A methionine lies amid the helical surface of this target, a DUF4145 domain-containing protein from Acetobacterium, with small alanines and serines to one side and a tryptophan and other aromatic residues to the other. The starting design, a minibinder of 63 residues, reaches it from three helices. All structures and binding outcomes here are computational predictions, not measurements.

Target sequence: MQSSHKYYIDQAFRAKSVNALSASMAMYRSALEWALYEQGYRNGMLGGKILALEKEINDGKAPKWAMDMPPVLLKAIKDIGNGAIHTNGGDIMKQKEIDKTLIELVDVVFAELLDVVYEQPLRRTGNLSKLQNIASKLKL

Starting binder sequence: MTFGERYFEWLEEQETPIEFADLEAGRLAFEYAVAEYRGASEEELDRLFEAFVRYVDEERRRQ

Folding the sequences together gives this model.
């Protein structure tokens, strides 16, 4: 039988980890809001910005990076924005592993967002410049 | 380290992690993420993270 002292200590660790995750996720939502703000979605709070993005995608009016966005990335952005990413109560060690997995997930979402919005256009421009230079040297 | 890994560890070091976020904090977090994606040195990432936590710590204390 687990002692009541150990139970309360385990509960204190679980509560602190949940608070840290919640605070971390709030910061990720703010970073996402900044990214959308920088891309021209400046009205409303994060939820409103995501709705505007989705509406423009559906209407065919969104920027190319958004129109070309993989559906799984858009879904992840919406899940982050509406707070649907939740911790699972229970075993303290299992909870910390889940928390780290959720942080990793959001980091991957941001890496993909940065690539789609900022880096792919730069790479594409650079590759087209290389092709033009090569073609010029080969008189194509 | 990713921004998320650093911030989560920083929050766990706090006696009581207090939820705080605003658009400027989001901008600073985003700047770290961009720098990391582009291969910034650990020294530059340290500077960016220190600037971020200083802002967050100062602003949450005003509340």
């Amino acid at each position: 039988m687990q002692s009541s002292h150990k139970y309360y200590i385990d509960q204190a660790f679980r509560a602190k980890s949940v608070n840290a995750l919640s605070a971390s996720m709030a910061m990720y939502r703010s970073a996402l809001e900044w990214a959308l703000y920088e891309q021209g979605y400046r009205n409303g709070m994060l939820g409103g910005k995501i709705l505007a993005l989705e509406k423009e995608i559906n209407d065919g009016k969104a920027p190319k990076w958004a129109m070309d966005m993989p559906p799984v990335l858009l879904k992840a952005i919406k899940d982050i924005g509406n707070g649907a990413i939740h911790t699972n109560g229970g075993d303290i060690m299992k909870q910390k592993e889940i928390d780290k997995t959720l942080i990793e997930l959001v980091d991957v979402v941001f890496a993909e967002l940065l690539d789609v919005v900022y880096e792919q256009p730069l790479r594409r421009t650079g590759n087209l410049s290389k092709l033009q230079n090569i073609a010029s040297k080969l008189k194509l | 380290m990713t921004f998320g890994e650093r911030y989560f560890e920083w929050l766990e070091e706090q006696e009581t992690p207090i939820e705080f976020a605003d658009l400027e904090a989001g901008r600073l977090a985003f700047e770290y993420a961009v720098a990391e994606y582009r291969g910034a040195s650990e020294e530059e990432l340290d500077r960016l993270f220190e600037a971020f936590v200083r802002y967050v710590d100062e602003e949450r204390r005003r509340q």

The first design puts phenylalanine in place of the binder's Tyr7, which rests against the target's Ser24 and Met27, and alanine in place of Ile18, which grazes target Ala23. Set against the start, it shows a predicted loss in affinity. No reliable pose emerges, so a role for the missing tyrosine hydroxyl is only a possibility, and the start remains the current lead.

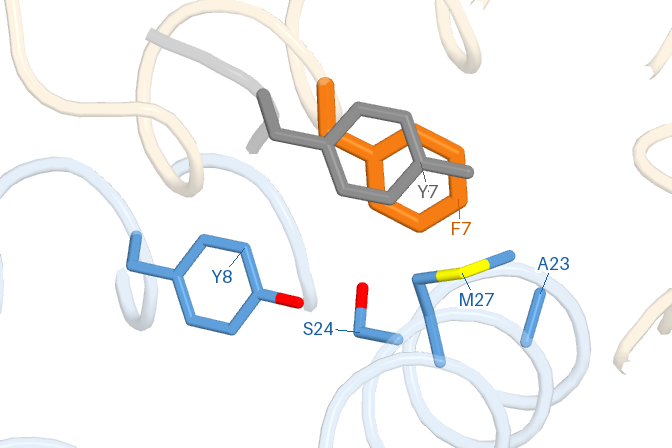
Phenylalanine in place of Tyr7 near target Ala23, Ser24 and Met27, with the old side chain gray, the new one orange and target residues blue. Each close-up shows one of several predicted models, with close polar atoms joined by dashes; the text goes by what most predictions agree on, which may be fewer bonds.

The next design has tryptophan in place of Phe8, which contacts target Ala20, Leu21, Asp99 and Ile103, and glycine in place of Ala21, a loop residue lying on target Ala26 and Met27. With this pair, the binder is expected to underperform the current lead. Its placement is uncertain; the indole may be too large, or glycine may loosen the loop.

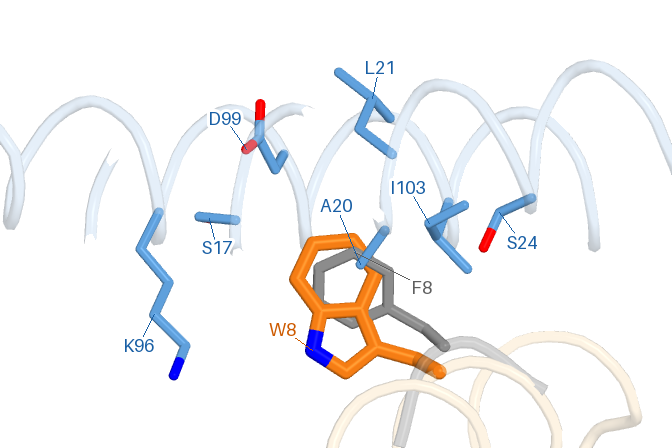
Tryptophan in place of Phe8, beside target Ala20, Leu21, Asp99 and Ile103.

In the same loop, methionine in place of Glu15 accompanies glutamate in place of Asp22. The original residues only brush the target's Lys16 and Ser30, respectively. Predicted affinity is sharply down. No dependable binding mode is found, and such slight contacts do not explain so large a fall.

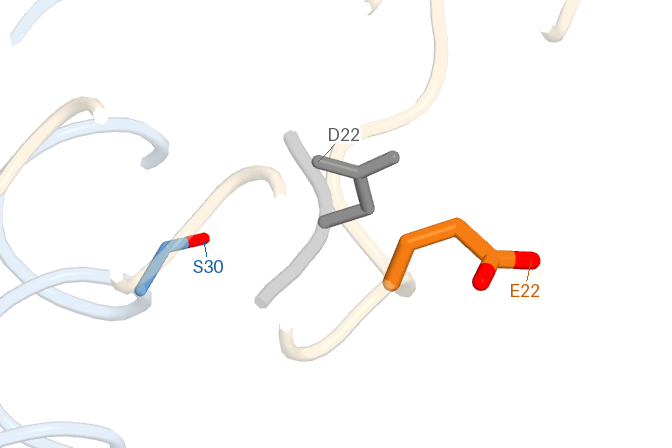
Glutamate in place of Asp22, beside target Ser30.

On the second helix, Gly26 skims target Met27, Ser30, Ala31 and Trp34, while Arg38 forms a salt bridge with target Glu119. Alanine in place of Gly26 and histidine in place of Arg38 give a computed loss in affinity. The pose is unresolved, but an added methyl could crowd the closely approaching helices, and a shorter, mostly neutral histidine would be a poor partner for glutamate.

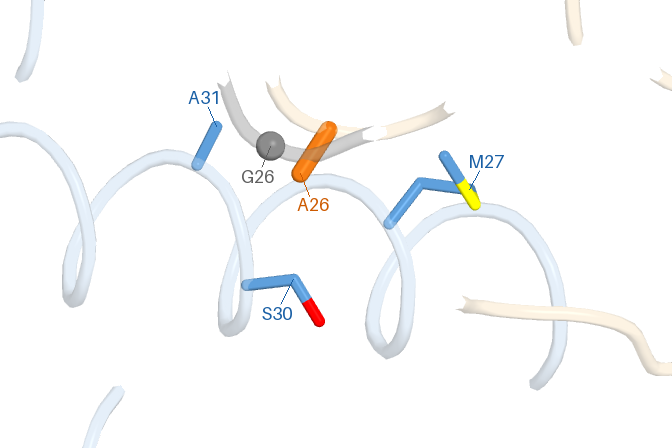
Alanine in place of Gly26, facing target Met27, Ser30 and Ala31.

Another design carries phenylalanine in place of Tyr37 and tyrosine in place of Phe52. The binder's Tyr37 lies against target Ala111, Leu114, Asp115 and Glu119 and hydrogen-bonds to the aspartate, while Phe52 touches target Met27. So long as both replacements are present, the binder is predicted to trail the current lead. It has no trustworthy pose. Phenylalanine cannot make that hydrogen bond, though a new hydroxyl near the methionine might also be costly.

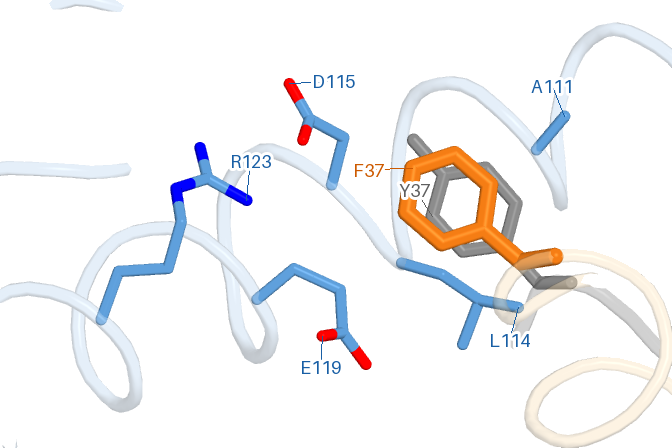
Phenylalanine in place of Tyr37, among target Ala111, Leu114, Asp115 and Glu119.

Lysine in place of Tyr7, the ring over target Ser24 and Met27, is paired with leucine in place of Ala29, which just reaches target Met27 and Ala31. Modelled affinity is down, and the complex is poorly defined. A charge beside the methionine and extra bulk between the helices are both plausible causes.

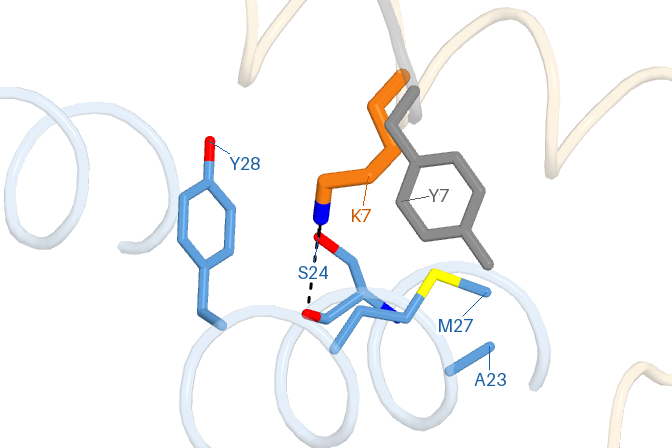
Lysine in place of Tyr7, near target Ser24, Met27 and Tyr28.

The binder's Gly4 makes a backbone hydrogen bond to target Tyr28, and its Arg27 leans on target Trp34. With alanine in place of Gly4 and glutamine in place of Arg27, the prediction is a loss in affinity. No firm pose results. The first helix may need glycine to approach closely, or the indole may prefer a long, cationic neighbour.

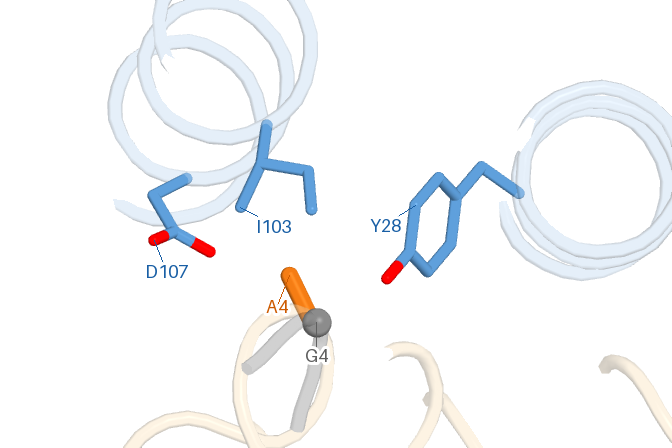
Alanine in place of Gly4, near target Tyr28, Ile103 and Asp107.

Next come alanine in place of Phe8, which spans target Ala20, Leu21, Asp99 and Ile103, and valine in place of Phe52, a neighbour of target Met27. Carrying both, the binder is expected to outbind the current lead, and it takes over that role. Ala8 keeps only target Ala20, and Val52 has no persistent target contact. Gly4 gains a backbone hydrogen bond to target Ser24, while Glu12 trades its salt bridge with target Lys96 for a hydrogen bond to Ser17 and contact with Ala20. Less bulk may let the first helix settle closer, although neither replacement can be credited alone.

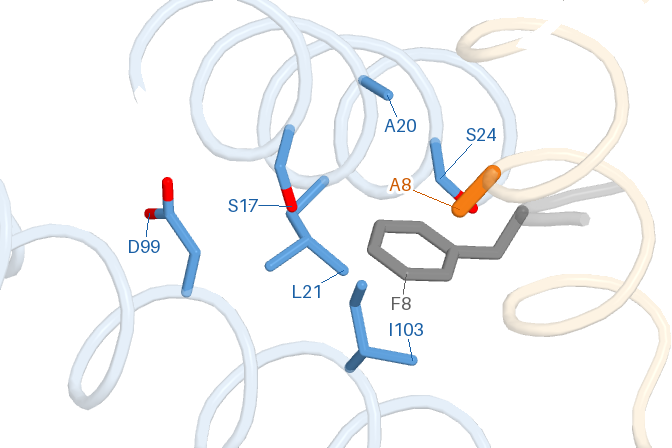
Alanine in place of Phe8, with target Ser17, Ala20, Leu21 and Ser24.

On this background, isoleucine in place of Tyr7 is combined with leucine in place of Glu12. The tyrosine covers target Ser24 and Met27; the glutamate touches target Ser17 and Ala20, with a hydrogen bond to Ser17 and a backbone one to Lys16. Predicted affinity falls. Ile7 keeps both partners, and Leu12 meets all three of its neighbours but lacks the bond to the serine. The binder's loop gains contacts with target Asn19 and Ser30, yet Gly4, Ala8 and Ala25 lose their links to target Ser24, Ala20 and Met27, respectively. Aliphatic packing apparently fails to repay these losses.

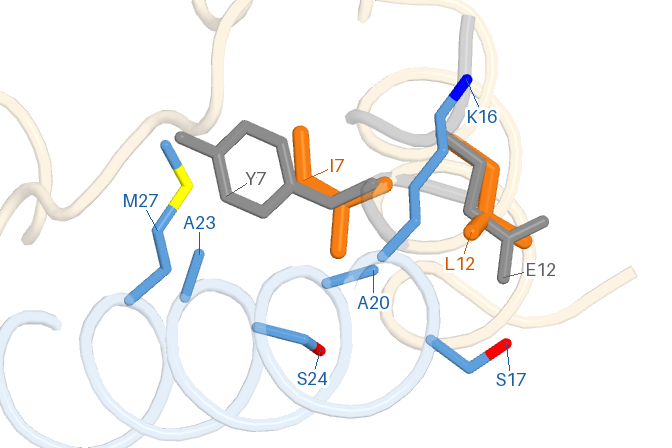
Leucine in place of Glu12 and isoleucine in place of Tyr7, along target Lys16, Ser17, Ala20, Ser24 and Met27.

Proline in place of Gly26, which lightly meets target Met27, Ser30, Ala31 and Trp34, comes with serine in place of Tyr37, the hydrogen-bond partner of target Asp115. Assessed against the target, the design shows a large predicted loss in affinity and no credible pose. Proline probably distorts the helix, and serine is likely too short to cover the tyrosine's patch.

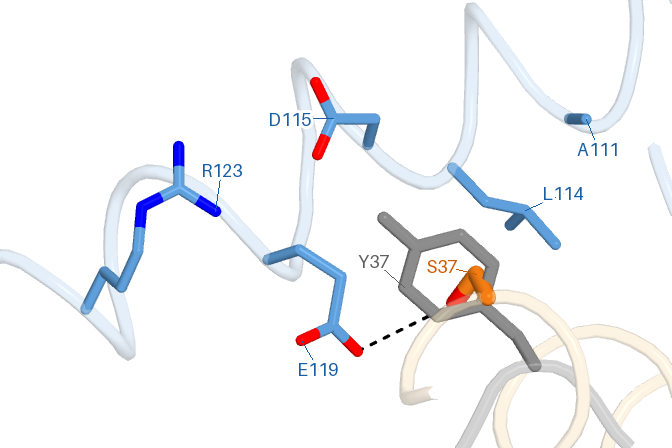
Serine in place of Tyr37, with target Ala111, Leu114, Asp115 and Glu119.

The binder's Phe30 nestles among target Trp34, Ala35, Phe110, Leu114 and Tyr118, and Arg27 shares the tryptophan. With threonine in place of Arg27 and leucine in place of Phe30, the binder is expected to fall far short of the current lead. It cannot be placed with confidence. Leucine may underfill this aromatic pocket, while threonine has little reach and suits helices poorly.

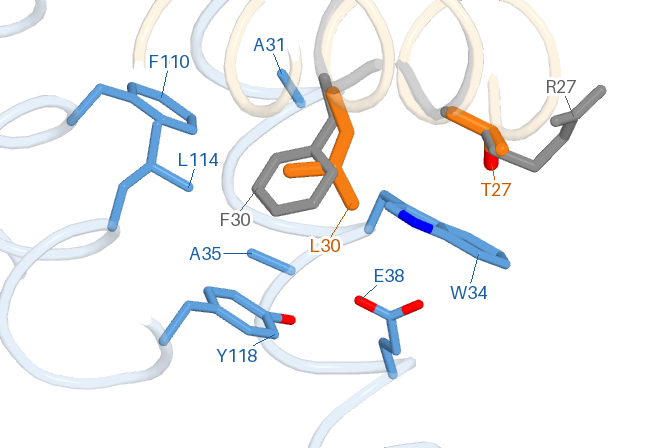
Leucine in place of Phe30 and threonine in place of Arg27, overlaid on the earlier pose beside target Trp34, Phe110, Leu114 and Tyr118.

Methionine in place of Phe30, in that same pocket, is joined by tyrosine in place of Leu23, which contacts the target's Glu33, Trp34 and Tyr37. Computed affinity drops steeply, leaving the binding geometry uncertain. A flexible thioether may be a poor substitute for a flat ring, though the larger residue at position 23 could also interfere.

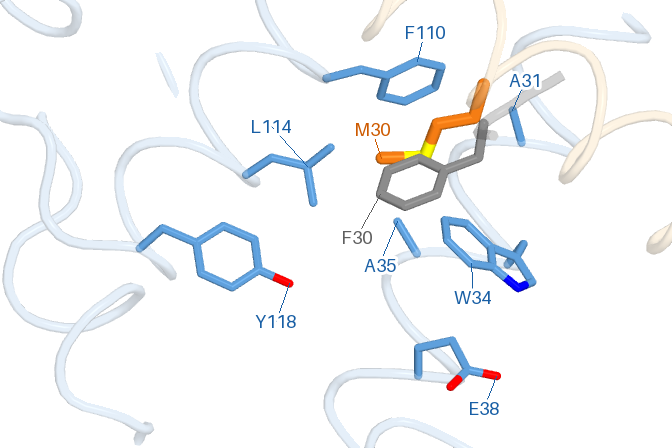
Methionine in place of Phe30, among target Trp34, Ala35, Phe110, Leu114 and Tyr118.

A further design has glycine in place of Phe3, which sits on target Met27 and Tyr28, and phenylalanine in place of Pro17, which has no lasting target contact in the current lead. The result is a large loss in modelled affinity, without a convincing pose. Glycine removes a hydrophobic side chain and may fray the helix, and the loop may also miss proline's rigidity.

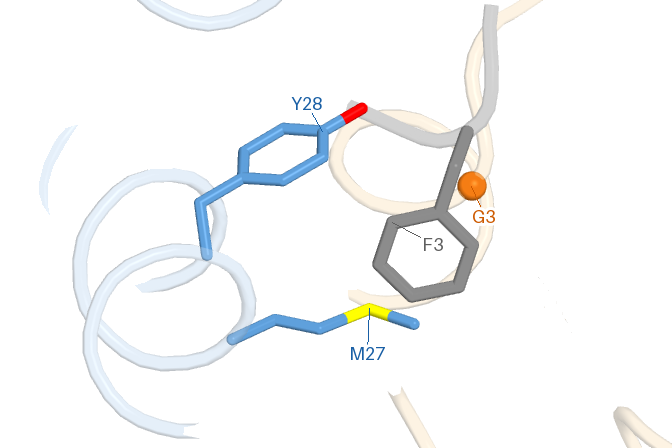
Glycine in place of Phe3, beside target Met27 and Tyr28.

Leucine in place of Phe3 and tryptophan in place of Tyr7 alter two rings that share target Met27 and touch target Tyr28 and Ser24, respectively. With these included, the binder is predicted to bind less well than the current lead. Trp7 retains the tyrosine's partners, but Leu3 reaches only Tyr28. The binder's Ala25 also leaves the methionine, and Glu12 loses its hydrogen bond to target Ser17 and its contact with Ala20. Thinner cover over the methionine may be part of the cost.

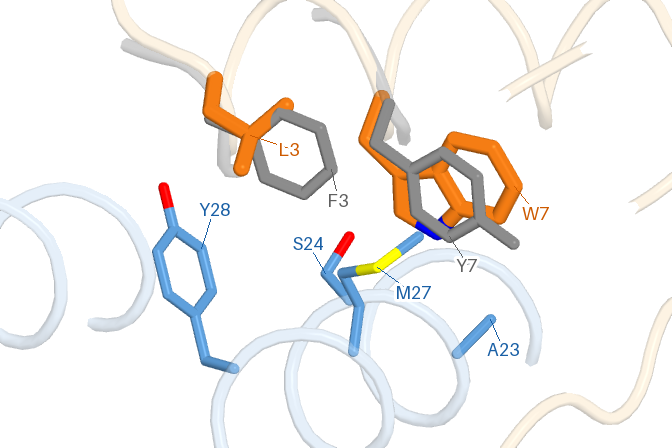
Tryptophan in place of Tyr7 and leucine in place of Phe3, over target Ser24, Met27 and Tyr28.

The binder's Glu19 and Ala33 make only glancing contact with target Ala23 and Leu114, respectively. With arginine in place of Glu19 and phenylalanine in place of Ala33, predicted affinity is up, and this design becomes the current lead. Arg19 hydrogen-bonds to target Ser22, and Phe33 fits against target Tyr28, Ala31 and Phe110. The new polar link, the filling of a hydrophobic hollow, or both could account for the gain.

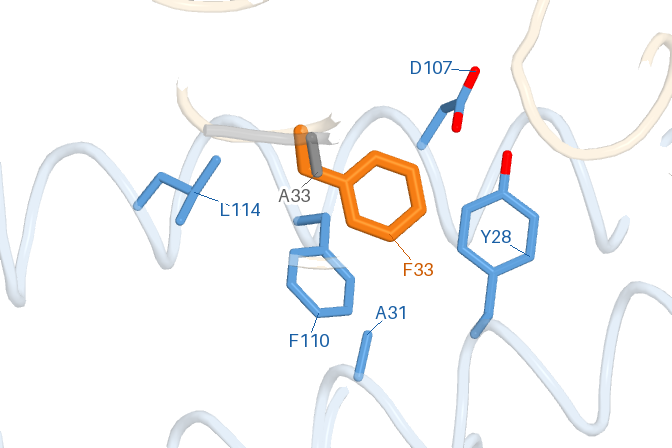
Phenylalanine in place of Ala33, among target Tyr28, Ala31, Phe110 and Leu114.

Tyrosine in place of Thr2, which adjoins target Asp107, is then tried with valine in place of Arg27, the neighbour of target Trp34. The computed outcome is a large loss in affinity. Tyr2 keeps the aspartate contact and adds a hydrogen bond to target Glu104, Val27 still touches the tryptophan, and Leu23 parts from the target's Tyr37. These changes hardly explain the size of the loss, though every design lacking Arg27 has fared worse, which suggests that its length or charge matters.

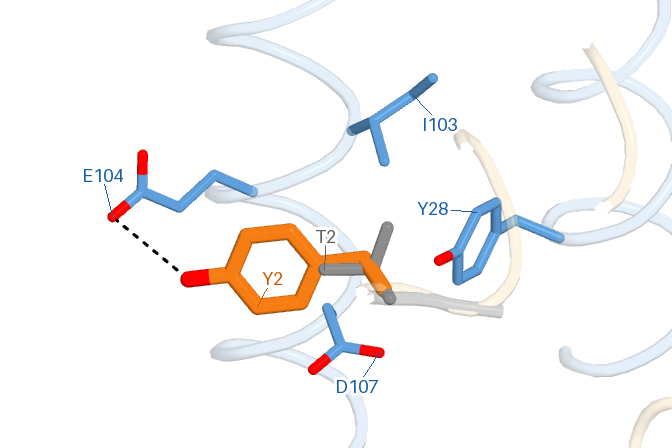
Tyrosine in place of Thr2, near target Tyr28, Glu104 and Asp107.

Threonine in place of Ala21, now resting on target Ala26, is coupled with alanine in place of Phe33, the ring against target Tyr28, Ala31 and Phe110. With both, the binder is expected to track the current lead closely, and the lead is retained. Ala33 keeps only Phe110, but Thr21 adds contact with target Met27 and a hydrogen bond to Ser30, and Thr2 regains a hydrogen bond to target Asp107. These gains may offset the missing ring, or the ring may contribute less than its contacts imply.

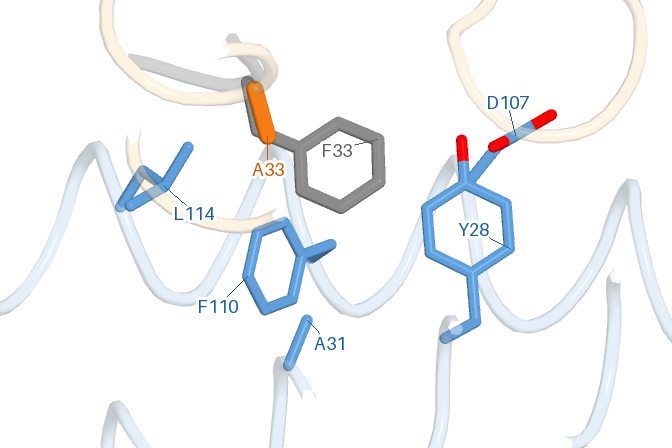
Alanine in place of Phe33, with target Tyr28, Ala31 and Phe110.

On the first helix, Ala8 now touches target Ala20 and Leu21 and makes a backbone hydrogen bond to Ser24, while Leu11 lies on target Ala20 and Ala23. With valine in place of Ala8 and phenylalanine in place of Leu11, predicted affinity rises, and both are carried forward. Val8 contacts target Ala20, and Phe11 spreads over target Asn19, Ala20 and Ala23. Tyr7 and Arg19 also gain packing against Ala23, although Glu12 loses its bond to target Ser17 and Ala29 a contact with target Met27. The target's small alanines plausibly leave a flat surface that suits a ring at position 11, but the two replacements are not separated.

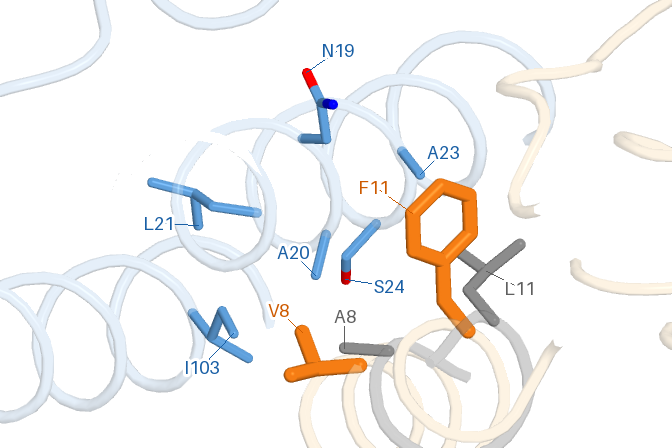
Phenylalanine in place of Leu11 and valine in place of Ala8, along target Asn19, Ala20, Leu21 and Ala23.

This design is the best overall and is predicted to bind far better than the start, with a confidently modelled interface. It differs from the start by Val8, Phe11, Arg19, Phe33 and Val52.

Final binder sequence: MTFGERYVEWFEEQETPIRFADLEAGRLAFEYFVAEYRGASEEELDRLFEAVVRYVDEERRRQ

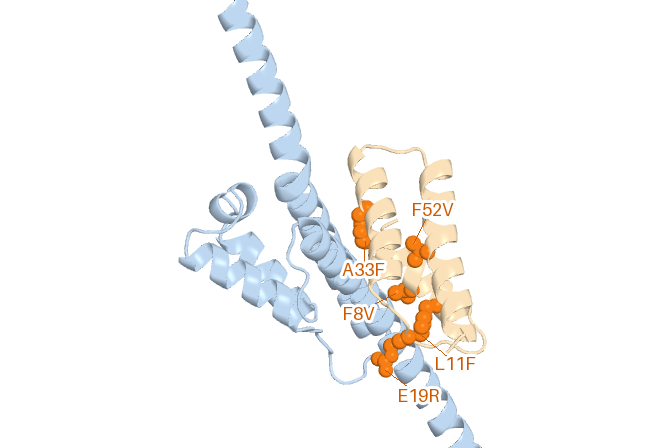
The whole final complex, with the target pale blue, the binder pale orange and side chains that differ from the start as orange spheres.

The predictions favor a binder that covers the target's Met27 with Phe3 and Tyr7, fills the pocket between target Trp34, Phe110 and Tyr118 with Phe30, and lays Arg27 against the tryptophan. At the acidic edge, they favor the binder's Tyr37 and Arg38 as partners for target Asp115 and Glu119. Around target Ala20, the preferred combination is a small aliphatic residue at position 8 and an aromatic one at 11. Arginine at 19 and valine at 52 accompany predicted gains, as does phenylalanine at 33, although alanine there does about as well when threonine occupies 21.

Because the replacements come in pairs, each single preference remains an inference. With that reservation, the predictions argue against displacing the closely approaching Gly4 and Gly26, removing the rings at 3, 7, 30 and 37, shortening Arg27, or putting a large ring at 8. Nor is the binder's loop free to vary merely because its contacts are light, since changing Glu15 and Asp22 together brings a large predicted loss.